Designing a minibinder against ribosomal protein uS8

The target was small ribosomal subunit protein uS8: MTDTISDMLTRIRNASRVQLPVVEVPHSKMKESIAHILKKEGYVGEVVVETAAPKKIKLTLKYEGKRSVIEGLRRVSTPGLRRYVGSTEIPRVRGGLGISVVSTSQGVMTGNQARKSNLGGELICYIW

The starting design was an 83-residue minibinder: SEAEVYKFLKDLAERAKKKESVYDELAKVADAMVEEGVAKDEDEALDYIGAFFQGGDPEDVFDDPELVKAYKRALRRMQKAAQ

Computed backbone of the complex, before any changes:
């Protein structure tokens, strides 16, 4: 089983390390949701879903000088070991300076949004 | 020729400046650098590639002439694979 979310996170991390202005990942609804959260939270600039086959998501990476705005990304729940948490068990990332991404019955959202809505779910990844 | 070898990476850098996605090609260059012994792992290879994208010459970045030779071998492998 291929962990396509882990692939997306690796592509972003590696592209940021080289200071590429953009990175593309193969499209999925989950990856699109993660990308929009990254944009909303200020970690990336534009998010473009390219409709021509093969369908891709293009993310514009952000830098402050030579330093990437995204400092790190970590895959949490994987196909080989799923991680589910209740709303009160959602960890805070870097003392609140980062975010978690949780897949809930009401959609994919940040851990803070899930906690405020009393929703638990699958803990997908951390970004900081 | 040596000029043709470095042209591959320069072309990738120009495409990146135009906001084209070059990640797949760049990842293959990084792999080739590890296979040729230029870098010990992917992270070190990416650091070198980043320096070259910012305008560094390999002869200035690599103090060791043997690393320059290994780097040229890695790029030739990727140039051949791209054709």
């Amino acid at each position: 089983m291929t962990d396509t979310i882990s692939d997306m996170l690796t592509r972003i991390r590696n592209a940021s390390r080289v200071q590429l202005p953009v990175v593309e990942v193969p499209h999925s609804k989950m990856k699109e949701s993660i990308a929009h959260i990254l944009k909303k939270e200020g970690y990336v600039g534009e998010v473009v879903v390219e409709t021509a086959a093969p369908k891709k998501i293009k993310l514009t990476l952000k830098y402050e000088g030579k330093r990437s705005v995204i400092e790190g990304l970590r895959r949490v729940s994987t196909p080989g070991l799923r991680r589910y948490v209740g709303s009160t068990e959602i960890p805070r990332v870097r003392g609140g300076l980062g975010i978690s991404v949780v897949s809930t019955s009401q959609g994919v959202m940040t851990g803070n949004q899930a906690r405020k809505s009393n929703l638990g779910g699958e803990l997908i990844c951390y970004i900081w | 020729s040596e000029a043709e070898v470095y042209k591959f990476l320069k072309d990738l850098a120009e495409r990146a400046k135009k906001k084209e996605s070059v990640y797949d090609e760049l990842a293959k260059v990084a792999d080739a650098m590890v296979e040729e012994g230029v870098a010990k792992d992917e992270d070190e290879a990416l650091d070198y590639i980043g320096a070259f994208f910012q305008g560094g010459d390999p002869e200035d970045v690599f103090d060791d002439p043997e690393l320059v030779k290994a780097y040229k071998r890695a790029l030739r492998r990727m140039q051949k694979a791209a054709q």

The site ran from a target helix bearing R11, R13, N14, R17 and V18, through a loop of Q19, L20 and P21, into a strand of V22, V23 and E24. The binder met the arginines with D24, D43 and D47, hydrogen-bonded to target N14 through its Y23, and covered the target's apolar V18 and L20 with its own V22, L26, L46 and F53. Nothing was made or tested; all structures and outcomes were computed. Each mutant was built on and compared with the best design so far, the incumbent, and every substitution was in the binder.

Together, K19Y, S21N and A27M boosted predicted affinity. In the binder's loop, Y19 lay against target P21 and V22 as lysine had, though without the backbone hydrogen bond to target K58, and N21 added a hydrogen bond to target E24. On helix 2, M27 reached target N14, which alanine had not. Any of the three could have helped, and all were carried forward.

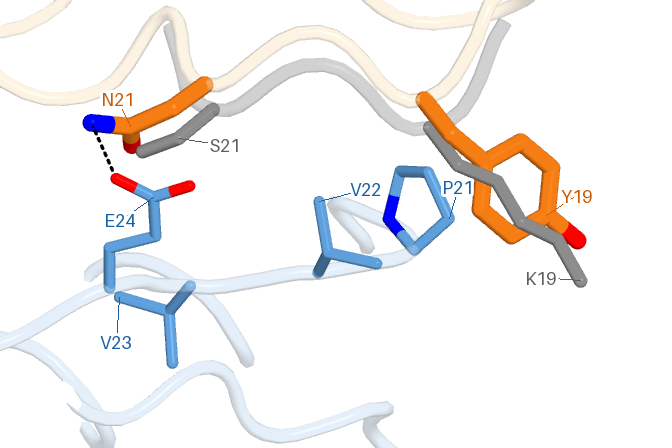
K19Y and S21N beside target P21, V22, V23 and E24, with old side chains gray, new ones orange and target residues blue. These views use one predicted model apiece and draw its polar contacts as dashes; the discussion ignores those that don't recur across predictions.

With D63N, predicted binding went up. The substitution removed a negative charge from a loop, but neither side chain touched the target steadily, so the contacts did not explain the gain. This mutant became the incumbent.

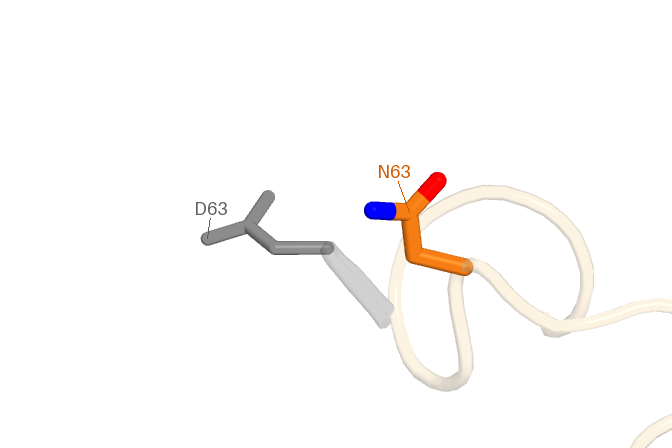
D63N, with the old binder laid onto the new pose and no target residue near enough to draw.

Adding M27H was predicted to make binding much weaker. Methionine had rested against target N14, whereas histidine found no lasting contact. A flexible chain probably spanned that gap better than a shorter, rigid ring. M27 stayed.

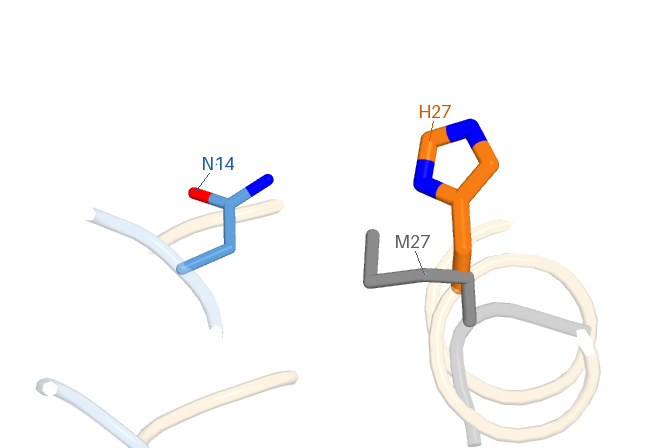
M27H beside target N14.

Once Y23S, D43Y and L46E were made, the modelled interaction was badly undermined, and the binder could not be reliably placed. The old residues, on helices 2 and 3, had engaged target R11, R13, N14, R17 and V18. Losing a ring, replacing an acid with a bulky group and charging an apolar contact were all plausible causes.

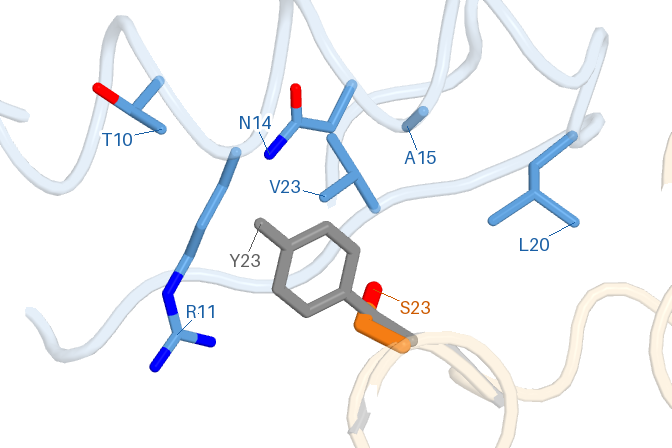
Y23S overlaid on the earlier pose, near target R11, N14 and V23.

The N21Y, F53Y and Q54T mutant was a far worse predicted binder than the incumbent. Y21 still met target E24. On helix 3, F53 had covered target V18 and L20, but Y53 only grazed V18, and T54 exchanged a hydrogen bond to target Q19 for packing against target Q19 and K66. The hydroxyl of Y53 may have suited the apolar patch poorly, though its effect was not isolated.

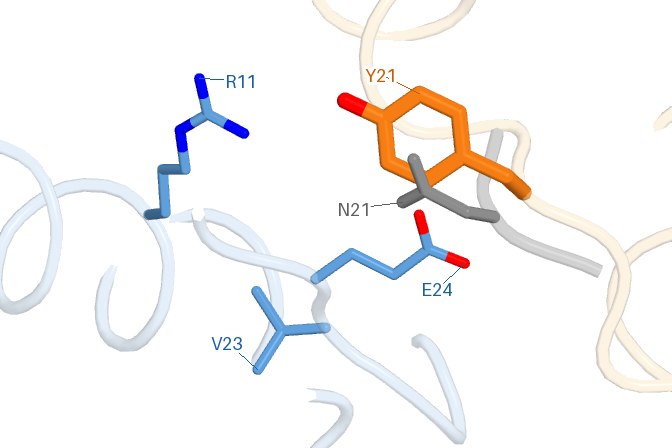
N21Y near target R11, V23 and E24.

D43W was expected to weaken binding. Aspartate had formed salt bridges with target R13 and R17 and a backbone hydrogen bond to R17; tryptophan merely leaned on both. A small polar group seemed to suit these arginines better than a large ring, and D43 stayed.

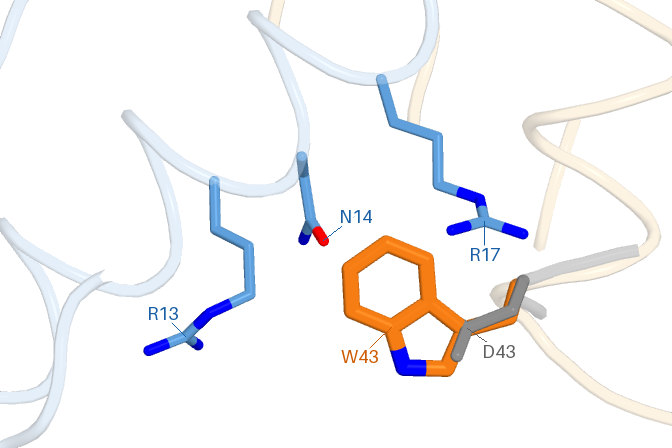
D43W beside target R13, N14 and R17.

Y23D, L26F and L46Y severely compromised predicted affinity, leaving no trustworthy pose. Aspartate removed the ring that had lain against target R11 and N14, while two leucines touching target V18 became larger aromatics. Both a cavity and crowding were possible.

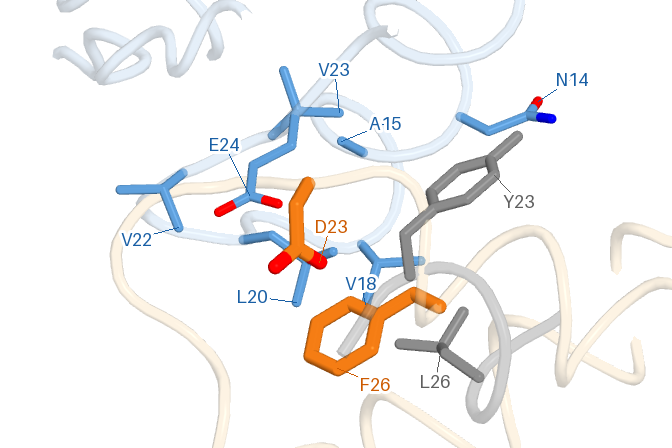
Y23D and L26F overlaid on the earlier pose, near target N14, V18, L20 and V23.

With N21H, computed binding went down sharply. Asparagine had sat against target E24, and this one substitution left the whole docking uncertain. Alongside the earlier tyrosine mutant, it suggested that this loop position accommodated small polar side chains better than rings.

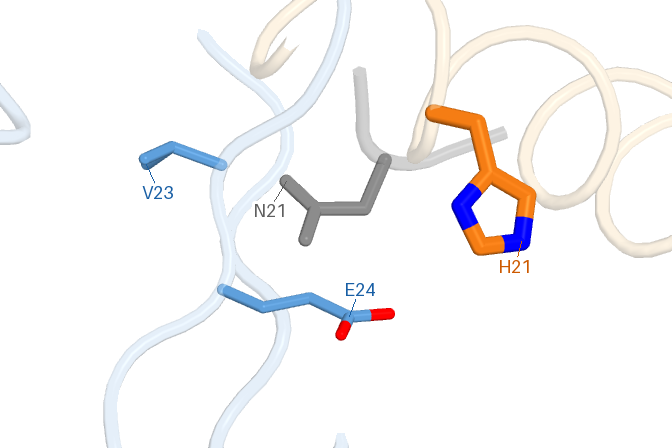
N21H overlaid on the earlier pose, beside target V23 and E24.

Adding E42S, D43E and D47Q to helix 3 was predicted to make binding far weaker, and no dependable pose emerged. E42 had only brushed target N14, but D43 had paired with target R13 and R17, and D47 with R17. Removing two acids and lengthening another may have spoiled the match to this basic surface.

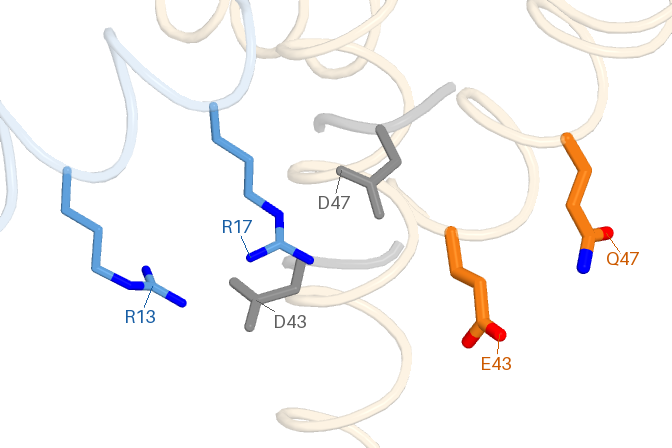
D43E and D47Q overlaid on the earlier pose, facing target R13 and R17.

Once Y19L and F53Y were made, the predicted interaction was greatly undermined. L19 kept target P21 but lost target V22 and the backbone bond to target K58, which was present in this incumbent. Y53 again left target L20 and scarcely reached V18. Its recurrence cast suspicion on the hydroxyl, although the loop substitution could have been responsible too.

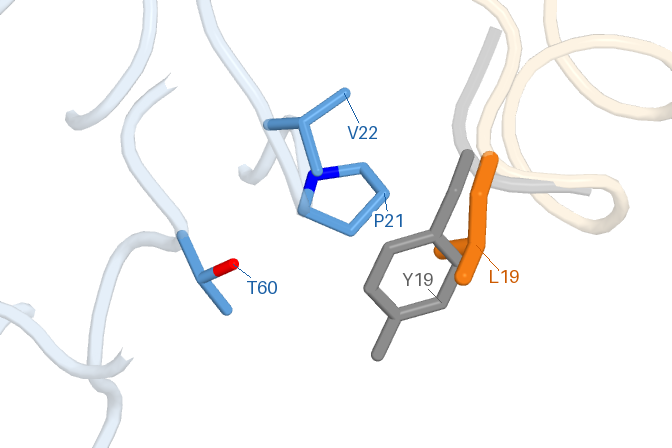
Y19L near target P21, V22 and T60.

The D24H and D43L mutant was modelled as a much worse binder than the incumbent, with no settled placement. D24 had been at the edge of contact with target R11, and D43 had bridged target R13 and R17. Taking two acids away from an arginine-rich face, one for an apolar residue, was a likely cause.

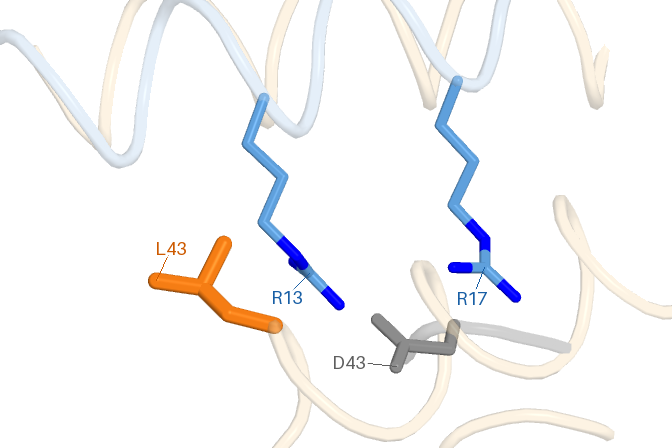
D43L overlaid on the earlier pose, facing target R13 and R17.

L26R with L46P was expected to weaken binding greatly, and the complex could not be modelled with confidence. Both leucines had pressed on target V18, and L26 also on target L20. Arginine brought charge to that greasy patch, while proline, lacking a backbone amide hydrogen, may have distorted helix 3.

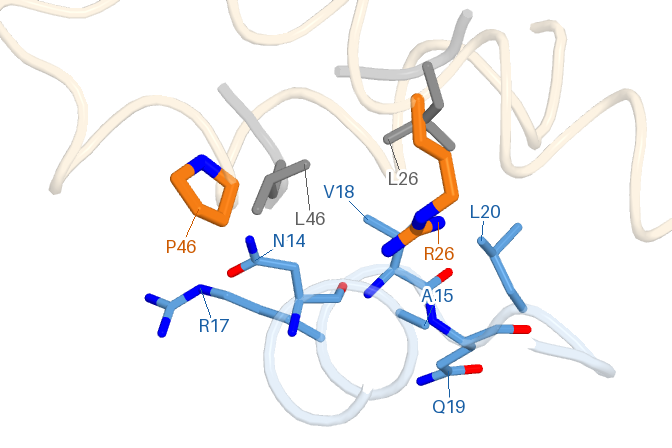
L26R and L46P overlaid on the earlier pose, near target N14, R17, V18 and L20.

E20T and Q54D strongly compromised computed affinity. Loop position 20 only skimmed target V22 before and after. D54 traded glutamine's hydrogen bond to target Q19 for a salt bridge with target K66, and binder Y19 lost its backbone bond to target K58. These shifts did not clearly explain so large a drop, but they showed that a new salt bridge need not mean a better design.

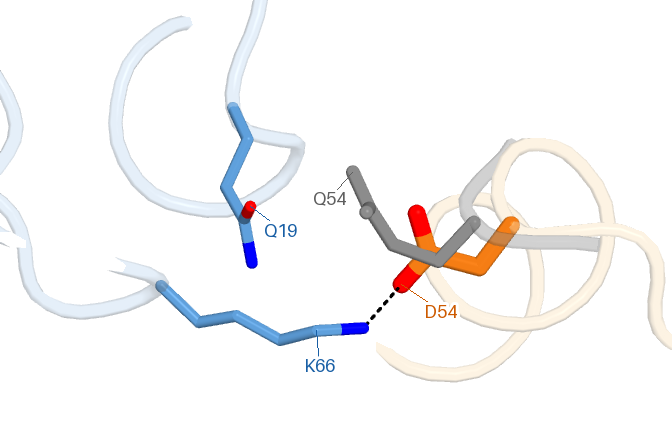
Q54D with target Q19 and K66.

With Y19G, M27D and D47E, predicted binding fell steeply, and the pose became unreliable. Glycine removed the side chain covering target P21 and V22, aspartate shortened the reach toward target N14, and glutamate lengthened the acid paired with target R17. Their effects could not be separated.

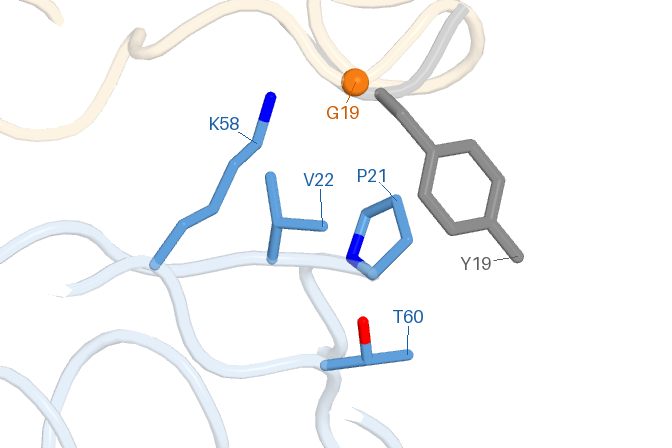
Y19G overlaid on the earlier pose, near target P21, V22, K58 and T60.

Adding Y19M and I49F was expected to make binding much weaker. Yet M19 retained tyrosine's contacts with target P21, V22 and K58, and on helix 3, F49 settled against target V18, which isoleucine had hardly touched. Binder D24 even gained a salt bridge with target R11. The contacts did not account for the loss.

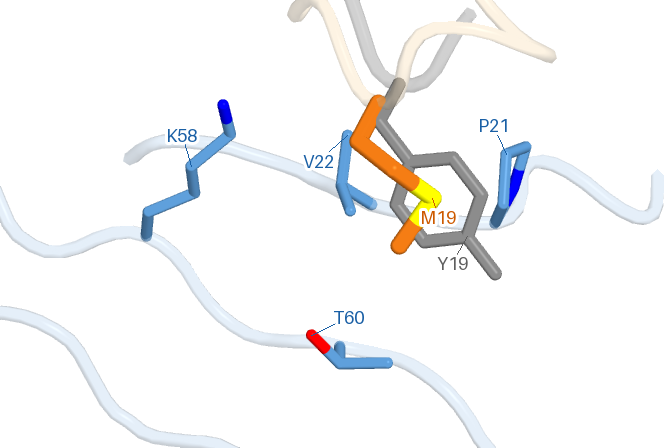
Y19M near target P21, V22, K58 and T60.

Once L26I was made, the predicted interaction was about as strong as the incumbent's. Isoleucine held target V18 but gave up target L20, as binder V22 also did, while binder N21 regained a hydrogen bond to target E24. An apolar residue of equal size was apparently tolerated, but L26 was kept.

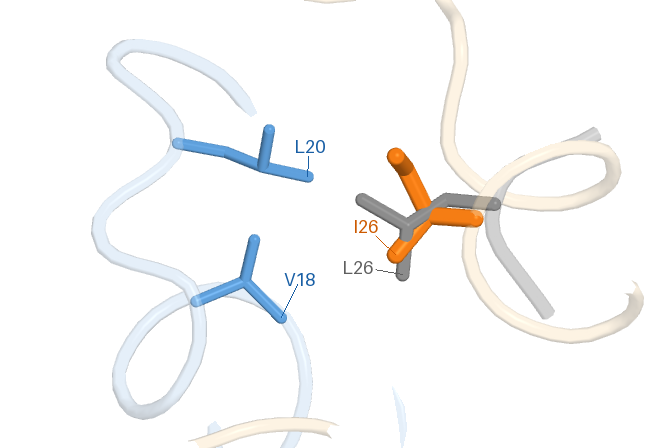
L26I beside target V18 and L20.

The Y23E, E42L and D47E mutant was a far poorer predicted binder than the incumbent and had no credible pose. E42 had contributed little contact, but Y23 had lain against target R11 and hydrogen-bonded to target N14, and D47 had paired with target R17. Losing the ring or displacing that charge could each have mattered.

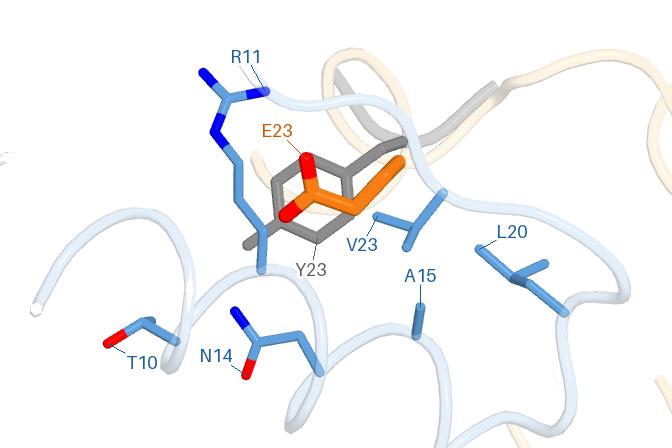
Y23E overlaid on the earlier pose, near target R11, N14 and V23.

G50L with F52L was expected to improve binding. On helix 3, glycine had barely reached target V18, whereas L50 nestled against target V18 and Q19. Position 52 made no stable target contact either way. Binder D24 gained its salt bridge to target R11, while binder F53 lost its packing on V18 and binder Q54 its bond to Q19. L50 plausibly filled a gap and steadied the helix, though it was not tried alone. Both substitutions were carried forward.

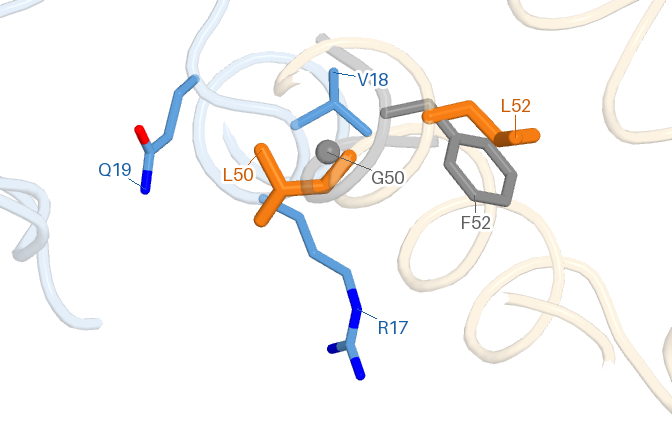
G50L and F52L with target R17, V18 and Q19.

V34I and D43N left predicted affinity about the same. Position 34, on helix 2, stayed out of steady contact. N43 lost the salt bridge to target R13 but still rested on target R17, and binder E42 gained a hydrogen bond to target N14. The charge at 43 therefore seemed dispensable in this setting when size and polarity were kept. The incumbent stood.

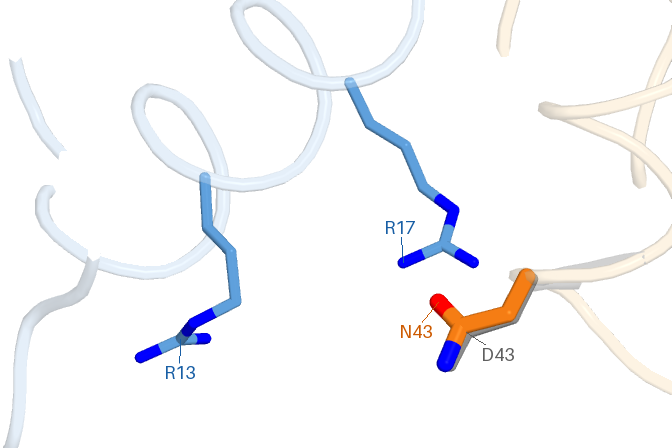
D43N beside target R13 and R17.

The best design carried K19Y, S21N, A27M, G50L, F52L and D63N, had a confidently modelled interface, and was predicted to bind far better than the start: SEAEVYKFLKDLAERAKKYENVYDELMKVADAMVEEGVAKDEDEALDYILALFQGGDPEDVFNDPELVKAYKRALRRMQKAAQ

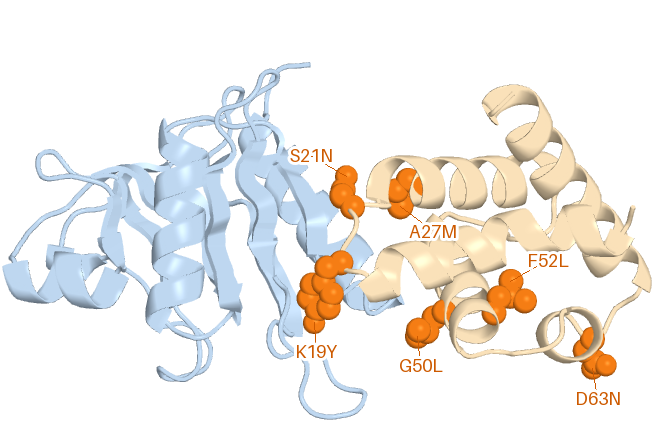
The final complex, with the target pale blue, the binder pale orange and side chains that differ from the start as orange spheres.

The predictions favored an apolar core over target V18 and L20, built from binder V22, L26, L46 and L50, with isoleucine tolerated at 26. Around it, they favored binder Y19 over target P21 and V22, a small polar residue at 21 facing target E24, and binder Y23 and a flexible M27 against target N14. Acids at binder 24, 43 and 47 matched the target's arginines, although asparagine could serve at 43. Asparagine was also preferred at 63, away from the interface.

The clearest things to avoid, each shown by a single substitution, were histidine at binder 21 or 27 and tryptophan at 43. With less certainty, because the changes came in groups, the predictions also disfavored replacing binder Y19, Y23 or D47, putting tyrosine at 53, and bringing charge, proline or large rings to 26 and 46.